# A nanobody against a ribosomal protein acetyltransferase

This site on the [ribosomal protein bS18]-alanine N-acetyltransferase from a Zixibacteria bacterium poses a mixed chemical problem. Aromatic and aliphatic side chains lie among glutamates and arginines, so a binder has to cover greasy surface while accommodating charges of both signs. Every structure and binding outcome here comes from computation, not experiment.

Target sequence: MPDLVEKLTIKNMQPEDVDEVVAIEKQSFSDPWSKENFLAELDLPFSWVWVAKIKNQLTGYCCCWEIEGELQIANLAVHPKFRNQELGRKILQEILNRACQRKVKKVTLEVRESNQFGLKLYYAFGFTEIGRRKRYYQKPVEDGLILAKILE

Starting nanobody: QVQLVESGGGLAQAGGSLRLSCAASGRTLIAYAVAWFRQPPGKEREFVAAGSPGGVQTYYADSVKGRFTISRDNAKNTVYLQMNSLKPEDTAVYYCAAMKFRWSERAENYDYWGQGTQVTVSS

Predicted complex (target, then binder):
């Protein structure tokens, strides 16, 4: 498994990637982003829209919004076949590396309170809970936790 | 930290149109979901429309689909609600609200609120 992670490349998402991204999104979330959502993100100058690939196979993706020295991780997913292989950690590390290079002060995200794997990942990277939004997620209805990491 | 001010309310005839504005100050709305809620006379506040952060996706209550359009102008830090084919049932105080991150139909999830603008639709 370390060999697979060492061959991971992270690059800008292209329009040609979007159908495969949507297929993963639908398998990963009960309230998935649409194809139109992903396509629109490609044109937004404040969005970081990346895919992660191993030998041209799409294994994960993310969308982040950098605005006024803050970064929101709006979407982060790993292909079901590659979960538990540290790919989520690699993608998150790359997000934080670029955030530091761009002098971002604060990174935030929202996560379902039941998402134990996501929470473990984010806490391991030094995120802390800064808030909660009741009945924030749908299908099923669930509270969302707001996590943040201060950089510098 | 975000201040919201609605404008554009007033009196309209059934079948007419109005355009509401929600101007923000303090911070840019780009990272915020912005929603319109309304409170009809003697009733509870209800969801009307929302735009996700960046304005990428829009959502509407069934009662206004096809008649109302939410939009935004990020350069002016302003969100709009275009209301066409108005009905007497649209009479209400209209509020804009903002929350960072995702959007919600639930008013309690919104952090910032305007003071409201009255819309009255006569038959």
């Amino acid at each position: 498994m370390p060999d697979l992670v060492e061959k991971l490349t992270i690059k800008n998402m292209q329009p040609e990637d979007v159908d495969e991204v949507v297929a993963i999104e639908k398998q990963s979330f009960s309230d998935p982003w649409s194809k139109e959502n992903f396509l629109a993100e490609l044109d937004l100058p404040f969005s970081w829209v990346w895919v992660a690939k191993i030998k041209n196979q799409l294994t994960g993706y993310c969308c982040c919004w950098e605005i006024e020295g803050e970064l929101q991780i709006a979407n982060l997913a790993v292909h079901p076949k590659f979960r538990n292989q540290e790919l989520g950690r690699k993608i998150l590390q790359e997000i934080l590396n670029r955030a530091c290079q761009r002098k971002v002060k604060k990174v935030t995200l929202e996560v379902r309170e039941s998402n134990q794997f996501g929470l473990k990942l984010y806490y391991a990277f030094g995120f802390t809970e800064i808030g909660r939004r009741k009945r924030y997620y749908q299908k099923p209805v669930e509270d969302g936790l707001i996590l943040a990491k201060i950089l510098e | 930290q975000v201040q919201l001010v609605e404008s554009g309310g007033g009196l309209a005839q059934a079948g007419g149109s109005l355009r509401l504005s929600c101007a923000a100050s303090g911070r840019t709305l780009i990272a915020y979901a912005v929603a319109w809620f309304r409170q009809p006379p003697g009733k509870e506040r209800e969801f009307v429309a929302a735009g996700s952060p960046g304005g990428v996706q829009t959502y509407y209550a069934d009662s206004v689909k096809g008649r109302f359009t939410i939009s935004r102008d990020n350069a002016k830090n302003t969100v709009y609600l275009q209301m066409n084919s108005l009905k007497p049932e649209d009479t209400a105080v209209y509020y804009c609200a903002a929350m960072k991150f995702r959007w919600s139909e639930r008013a309690e999830n919104y952090d910032y609120w305007g003071q409201g603008t009255q819309v009255t639709v006569s038959s």

Numbering is sequential along each chain, with no antibody scheme. At the outset, the nanobody's CDR1 loop lies against target Phe46, Ile67 and Glu68, and CDR2 against Trp65 and the helix bearing Asn37 and Ala40. CDR3 reaches from target strand residues Glu70, Gln72 and Glu110 to the loop around Tyr136. Each mutant is made from the parent sequence, meaning the best design so far, and compared with it. All swaps are in the binder.

1. Gln57 to Tyr in CDR2 and Phe101 to Asn in CDR3 give a mutant predicted to bind much more weakly. In the parent sequence, Gln57 rests on target Asn37 and Phe101 on target Gln72. The mutant cannot be placed reliably, so the cost of losing the phenyl ring or enlarging residue 57 remains conjecture.

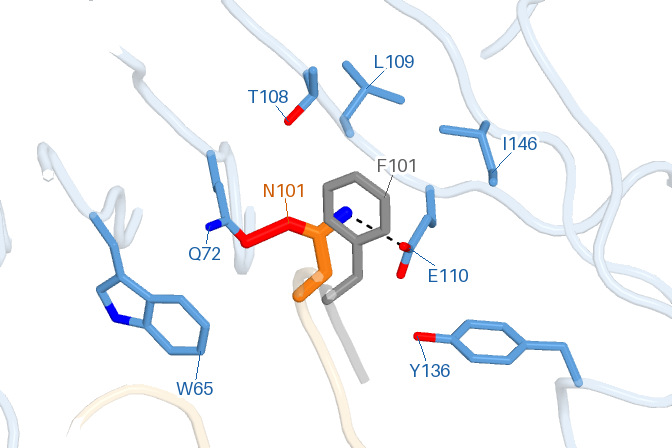
Binder Phe101 to Asn, with the old side chain gray, the new one orange, and target residues including Trp65, Gln72 and Glu110 blue. In every panel, a dashed line is a polar contact in that particular model; the text counts only contacts that most of the models share.

2. With Gln57 to Leu and, in CDR3, Met99 to Leu, predicted binding weakens. Leu57 keeps target Asn37 and adds Ala40, but Leu99 only grazes target Arg133 and Tyr136, which methionine lay against. Binder Asn109 picks up Tyr136. Poorer packing at 99 or lost polarity at 57 could be responsible.

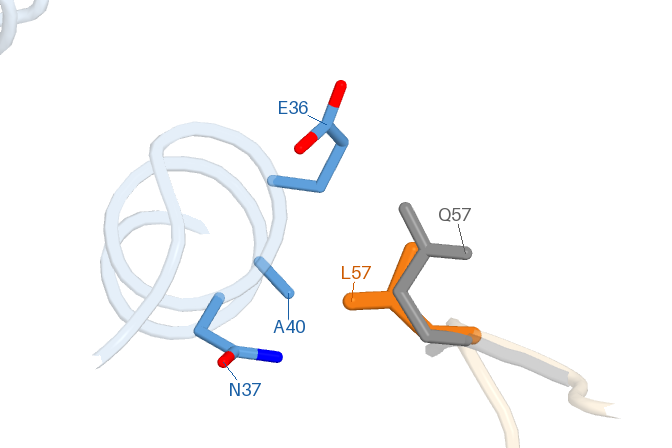
Binder Gln57 to Leu beside target Glu36, Asn37 and Ala40, with the old binder superposed on the new pose.

3. Swapping Phe101 to Arg and its CDR3 neighbour Arg102 to Trp is predicted to weaken binding. The original pair contacts target Gln72, Glu110, Tyr136 and Tyr137. Reversing the order of ring and cation may mismatch that surface, though there is no dependable pose to check.

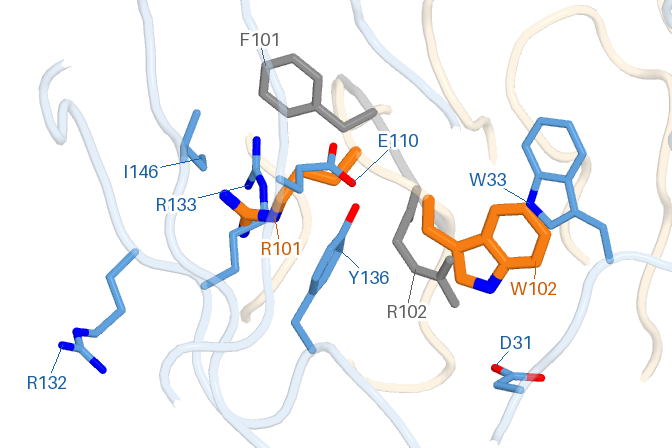
Binder Phe101 to Arg and Arg102 to Trp, overlaid on the earlier pose near target Trp33, Glu110 and Tyr136.

4. The mutant carrying Ile30 to Phe in CDR1 and Arg102 to Leu is predicted to bind more weakly. Ile30 had fitted against target Phe46 and Ile67, and Arg102 against target Glu110, Tyr136 and Tyr137. The new arrangement is uncertain; a ring may crowd the first patch, and leucine offers the second nothing polar.

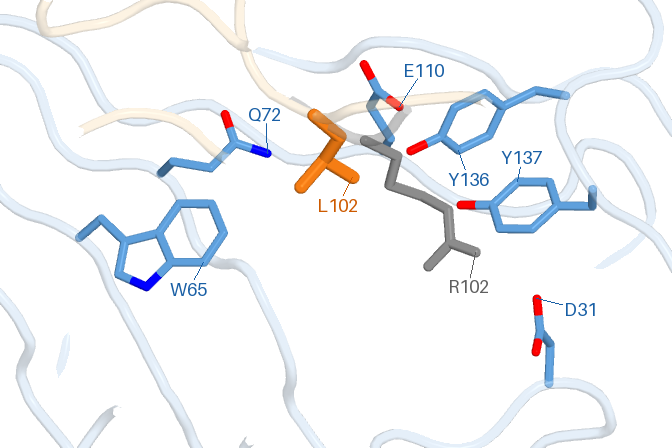
Binder Arg102 to Leu among target Trp65, Glu110, Tyr136 and Tyr137.

5. Pro53 to Ile in CDR2 and Lys100 to Tyr in CDR3 leave predicted binding about the same. Isoleucine takes over proline's nonpolar contact with target Trp65, while tyrosine replaces the salt bridge to target Glu70 with a hydrogen bond. Both partners stay engaged, which may explain the tolerance. Neither swap is kept.

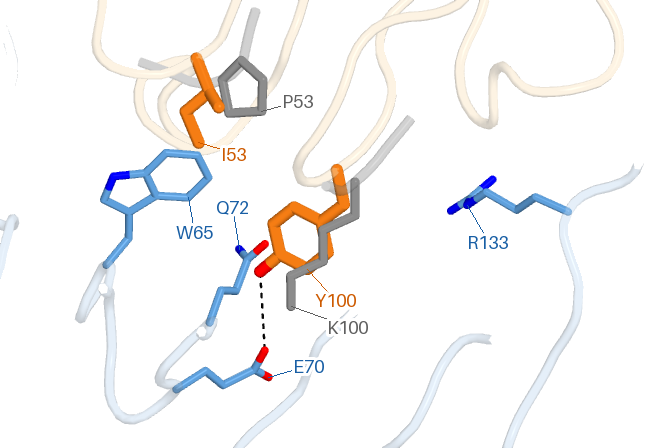
Binder Pro53 to Ile and Lys100 to Tyr with target Trp65, Glu70, Gln72 and Arg133.

6. Gln57 to Asp, paired with Phe101 to Ile, lowers the expected affinity. The original residues meet target Asn37 and Gln72, respectively, but their replacements cannot be located with confidence. An acid may be unwelcome near a helix carrying target Glu41, and isoleucine lacks phenylalanine's flat face.

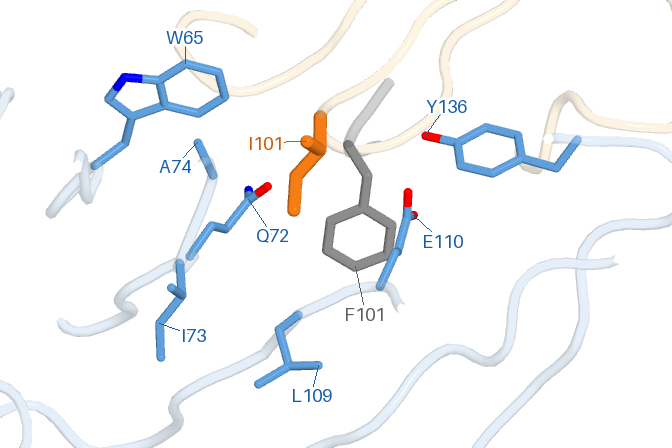
Binder Phe101 to Ile near target Trp65, Gln72, Ala74 and Glu110.

7. After Pro53 to Gly and, in CDR3, Glu108 to Val, the nanobody is predicted to bind more weakly. Proline's packing against target Trp65 and glutamate's salt bridge to target Arg135 both disappear, and neither replacement finds a lasting partner. Either loss could account for the result.

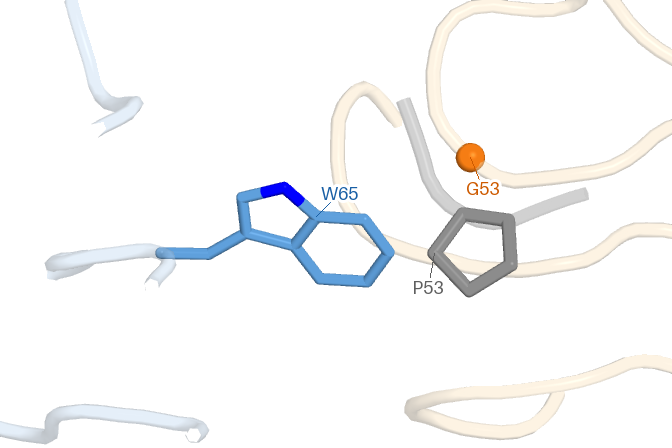
Binder Pro53 to Gly beside target Trp65.

8. Val56 to Gly in CDR2 and Lys100 to Arg yield a mutant predicted to bind more tightly. Arginine preserves the salt bridge to target Glu70. Where valine pressed on target Ala40, glycine merely brushes Ala40 and Leu44, and binder Gln57 gains a hydrogen bond to target Glu41. Glycine may let CDR2 settle against the helix, or the guanidinium may pair better with the acid. Both swaps enter the parent sequence.

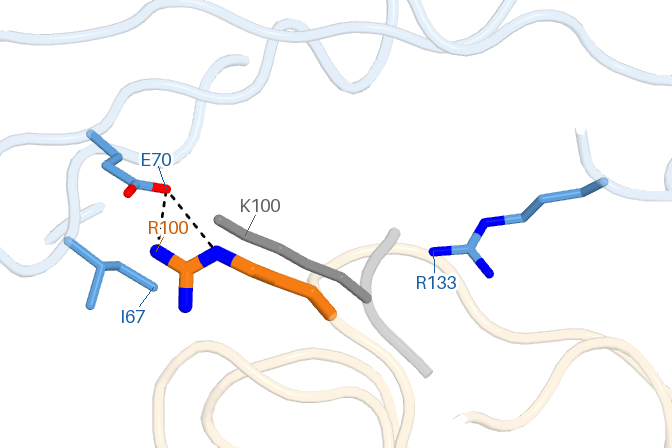
Binder Lys100 to Arg with target Ile67, Glu70 and Arg133.

9. Combining Ala31 to Met in CDR1 with Arg100 to Tyr makes predicted binding much weaker. Met31 retains target Ile67 and adds a backbone hydrogen bond to Gln72, while Tyr100 trades the target Glu70 salt bridge for a hydrogen bond. Binder Arg102 and Asn109 lose hydrogen bonds to the target backbone at Ala74 and Lys134, although other CDR3 contacts form. Tyrosine was tolerated in mutant 5, so methionine's bulk or an advantage peculiar to arginine may be involved.

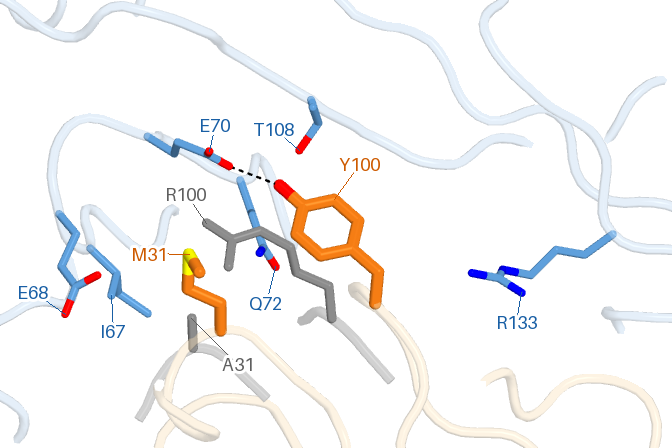
Binder Ala31 to Met and Arg100 to Tyr near target Ile67, Glu70 and Gln72.

10. The CDR3 swaps Ser104 to Lys and Asp111 to Thr make essentially no difference to predicted affinity. Lys104 stays against target Tyr136 and adds a salt bridge to Glu110, but Thr111 gives up aspartate's bridge to target Arg133. Binder Arg27 also loses its bridge to target Glu68. Gains and losses plausibly cancel, and the parent sequence stands.

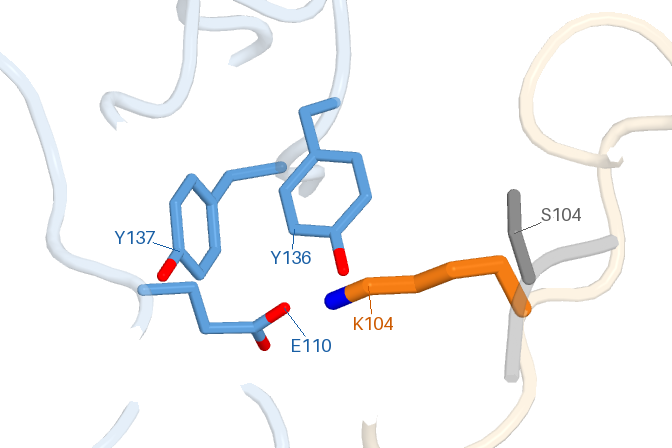
Binder Ser104 to Lys beside target Glu110, Tyr136 and Tyr137.

11. With Glu108 to Gly and Asn109 to Thr in CDR3, the mutant is predicted to bind far more weakly. Glu108 had paired with target Arg135, and Asn109 had hydrogen-bonded to target Arg133 and the Lys134 backbone. No trustworthy pose emerges, but removing the acid, as in mutant 7, may loosen the hold on this basic stretch.

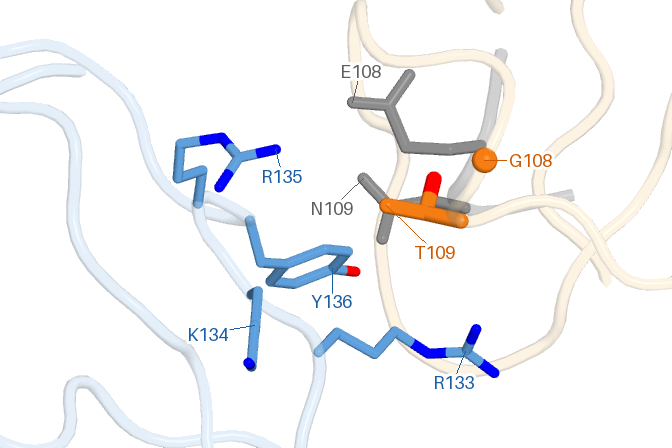
Binder Glu108 to Gly and Asn109 to Thr along target Arg133, Lys134, Arg135 and Tyr136.

12. Gln57 to Asp together with Phe101 to Leu sharply reduces predicted affinity. Residue 57 now hydrogen-bonds to target Ser34 and Asn37 instead of Asn37 and Glu41. Leu101 keeps target Trp65 and Gln72 and adds Ala74 and Glu110, but the pose shifts and binder Arg102 loses its bond to the Ala74 backbone. The new contacts may reflect displacement more than a better fit.

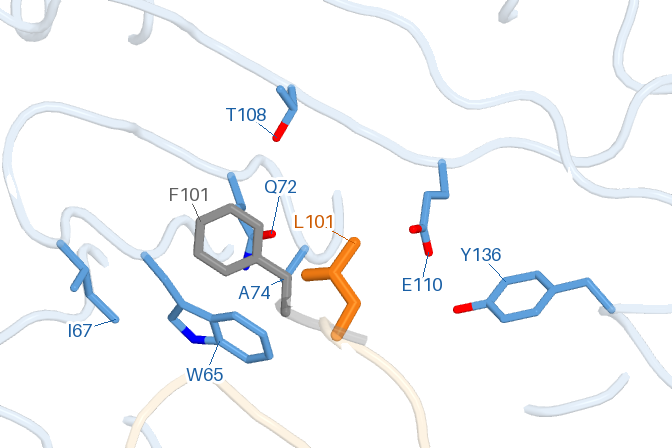
Binder Phe101 to Leu among target Trp65, Gln72, Ala74 and Glu110.

13. The mutant with Ile30 to Phe and Arg102 to Glu is predicted to bind much more weakly. In the parent sequence, Ile30 touches target Phe46, while Arg102 bonds to the target Ala74 backbone and leans on Tyr136. The mutant's placement is unresolved, though repulsion between the new carboxylate and target Glu110 is a reasonable suspicion.

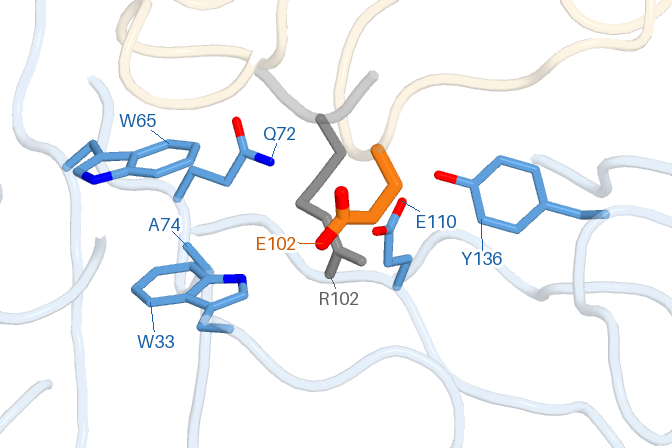
Binder Arg102 to Glu near target Ala74, Glu110 and Tyr136.

14. Pro53 to Ser and Arg102 to Gln bring a large drop in predicted binding. Serine still meets target Trp65. Glutamine stays on target Tyr136 and bonds to it through its own backbone, but arginine's bond to target Ala74 is gone. These modest changes hardly explain the size of the drop; lost positive charge or the more polar residue at 53 may matter.

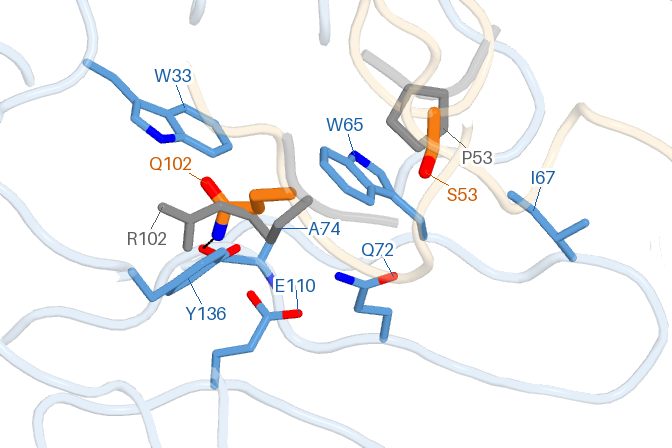
Binder Pro53 to Ser and Arg102 to Gln with target Trp65, Ala74, Glu110 and Tyr136.

15. Swapping Thr28 to Val in CDR1 and Phe101 to Tyr is expected to weaken binding greatly. Valine loses threonine's faint contact with target Glu68. The ring at 101 leaves target Trp65 for Thr108, Glu110 and Ile146, and its backbone bonds to Gln72. Binder Arg102 exchanges its bond to target Ala74 for one to Tyr136. The added hydroxyl may force the ring into a less suitable seat.

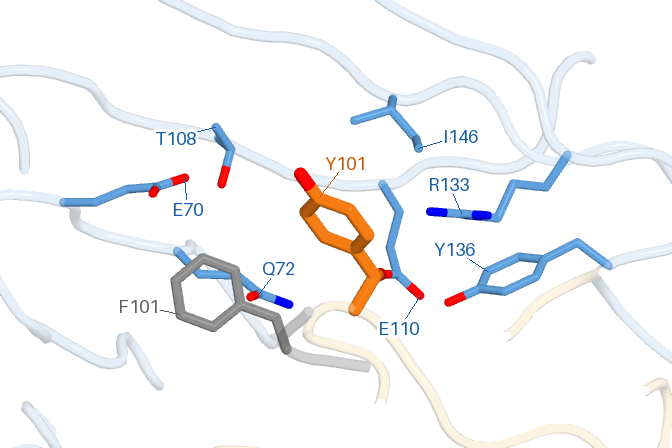
Binder Phe101 to Tyr among target Gln72, Thr108, Glu110 and Ile146.

16. With Ser104 to Ala and Asn109 to His, the nanobody is predicted to bind more tightly. Alanine remains against target Tyr136. Histidine preserves the hydrogen bonds to target Arg133 and Lys134 and adds packing against Arg133 and Tyr136. Binder Trp103 gains a backbone bond to Tyr136, while Arg102 loses its bond to target Ala74. Fuller coverage of the target loop is a likely explanation, and both swaps are carried forward.

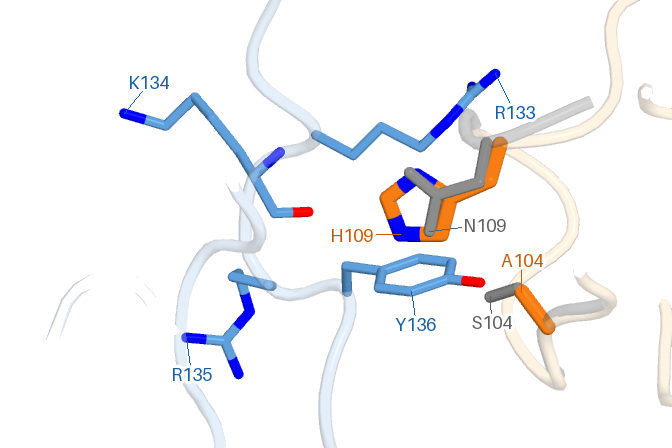
Binder Ser104 to Ala and Asn109 to His beside target Arg133, Lys134 and Tyr136.

17. Thr28 to Ser plus Met99 to Ile strengthens predicted binding. Serine drops the hydrogen bond that threonine makes to target Glu68 in this parent sequence, and isoleucine rests on target Arg133 as methionine did. Those contacts do not explain the gain, which may be indirect: binder Arg102 trades a salt bridge with target Glu110 for a backbone bond to Tyr136, and binder Glu105 reaches target Gln138. This mutant becomes the parent sequence.

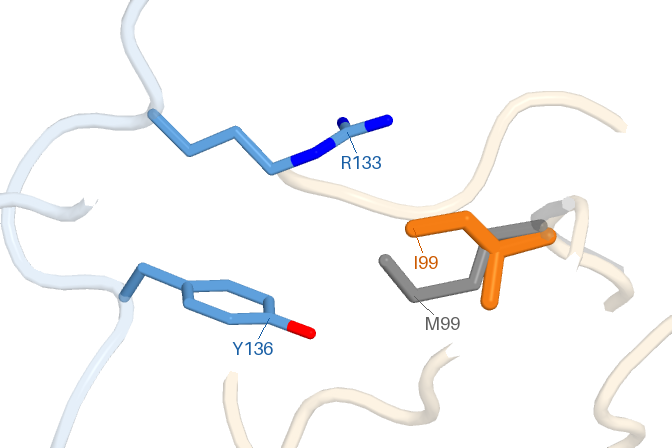
Binder Met99 to Ile with target Arg133 and Tyr136.

18. Ile30 to Lys and, in CDR2, Tyr59 to Arg give a mutant predicted to bind more weakly. Residue 30 moves from target Phe46 to Ile67. Tyr59 had only skimmed target Trp33 and Asn37; arginine forms a salt bridge with target Asp31 but approaches the like charge of Lys139. CDR2 gains hydrogen bonds to Asn37, while binder Arg102 loses its bond to target Tyr136 and Glu105 leaves target Gln138. The losses apparently outweigh the gains, and neither swap is kept.

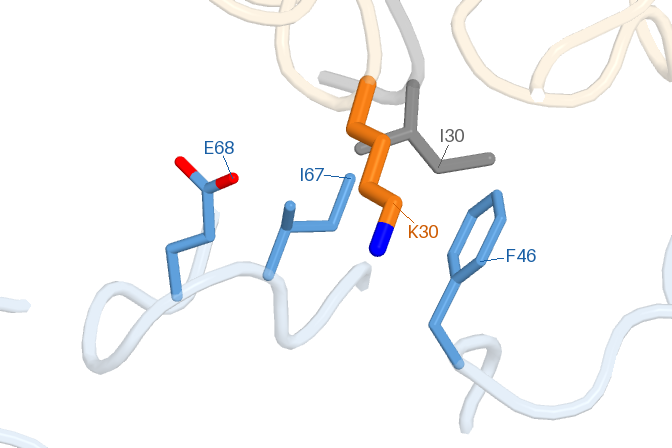
Binder Ile30 to Lys near target Phe46, Ile67 and Glu68.

The best design is mutant 17, which has a confidently modelled interface and is predicted to bind far more tightly than the starting nanobody. It carries Thr28 to Ser, Val56 to Gly, Met99 to Ile, Lys100 to Arg, Ser104 to Ala and Asn109 to His.

Final sequence: QVQLVESGGGLAQAGGSLRLSCAASGRSLIAYAVAWFRQPPGKEREFVAAGSPGGGQTYYADSVKGRFTISRDNAKNTVYLQMNSLKPEDTAVYYCAAIRFRWAERAEHYDYWGQGTQVTVSS

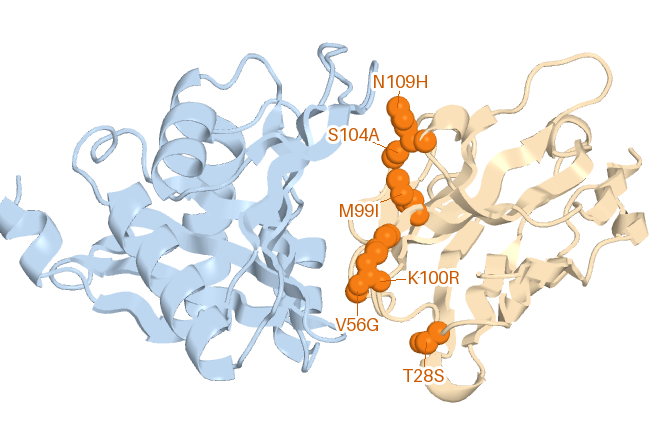
The final complex, with the target pale blue, the binder pale orange and side chains that differ from the start as orange spheres.

Because the swaps come in pairs, preferences at single positions are inferences. The predictions favor a CDR3 that engages both the target's strands and its Tyr136 loop. On the strands, binder Arg100 pairs with target Glu70, Phe101 lies against target Trp65, Ile67, Glu70 and Gln72, and Arg102 meets target Trp65 and Glu110. Along the target stretch from Arg133 to Gln138, the favored binder has a branched Ile99, a small Ala104 and a His109 that both packs and hydrogen-bonds, supported by backbone bonds from residues 102 and 103 to target Tyr136.

Elsewhere, the predictions favor nonpolar side chains at binder positions 30 and 53 over target Phe46 and Trp65, a small Ala31 against target Ile67, and Gly56 beside a neutral, polar Gln57 that reaches target Glu41. They argue against replacing binder Ile30, Gln57, Phe101, Arg102 or Glu108, since every mutant that does so is predicted to bind more weakly. They also caution against pursuing an extra salt bridge at the expense of contacts already in place.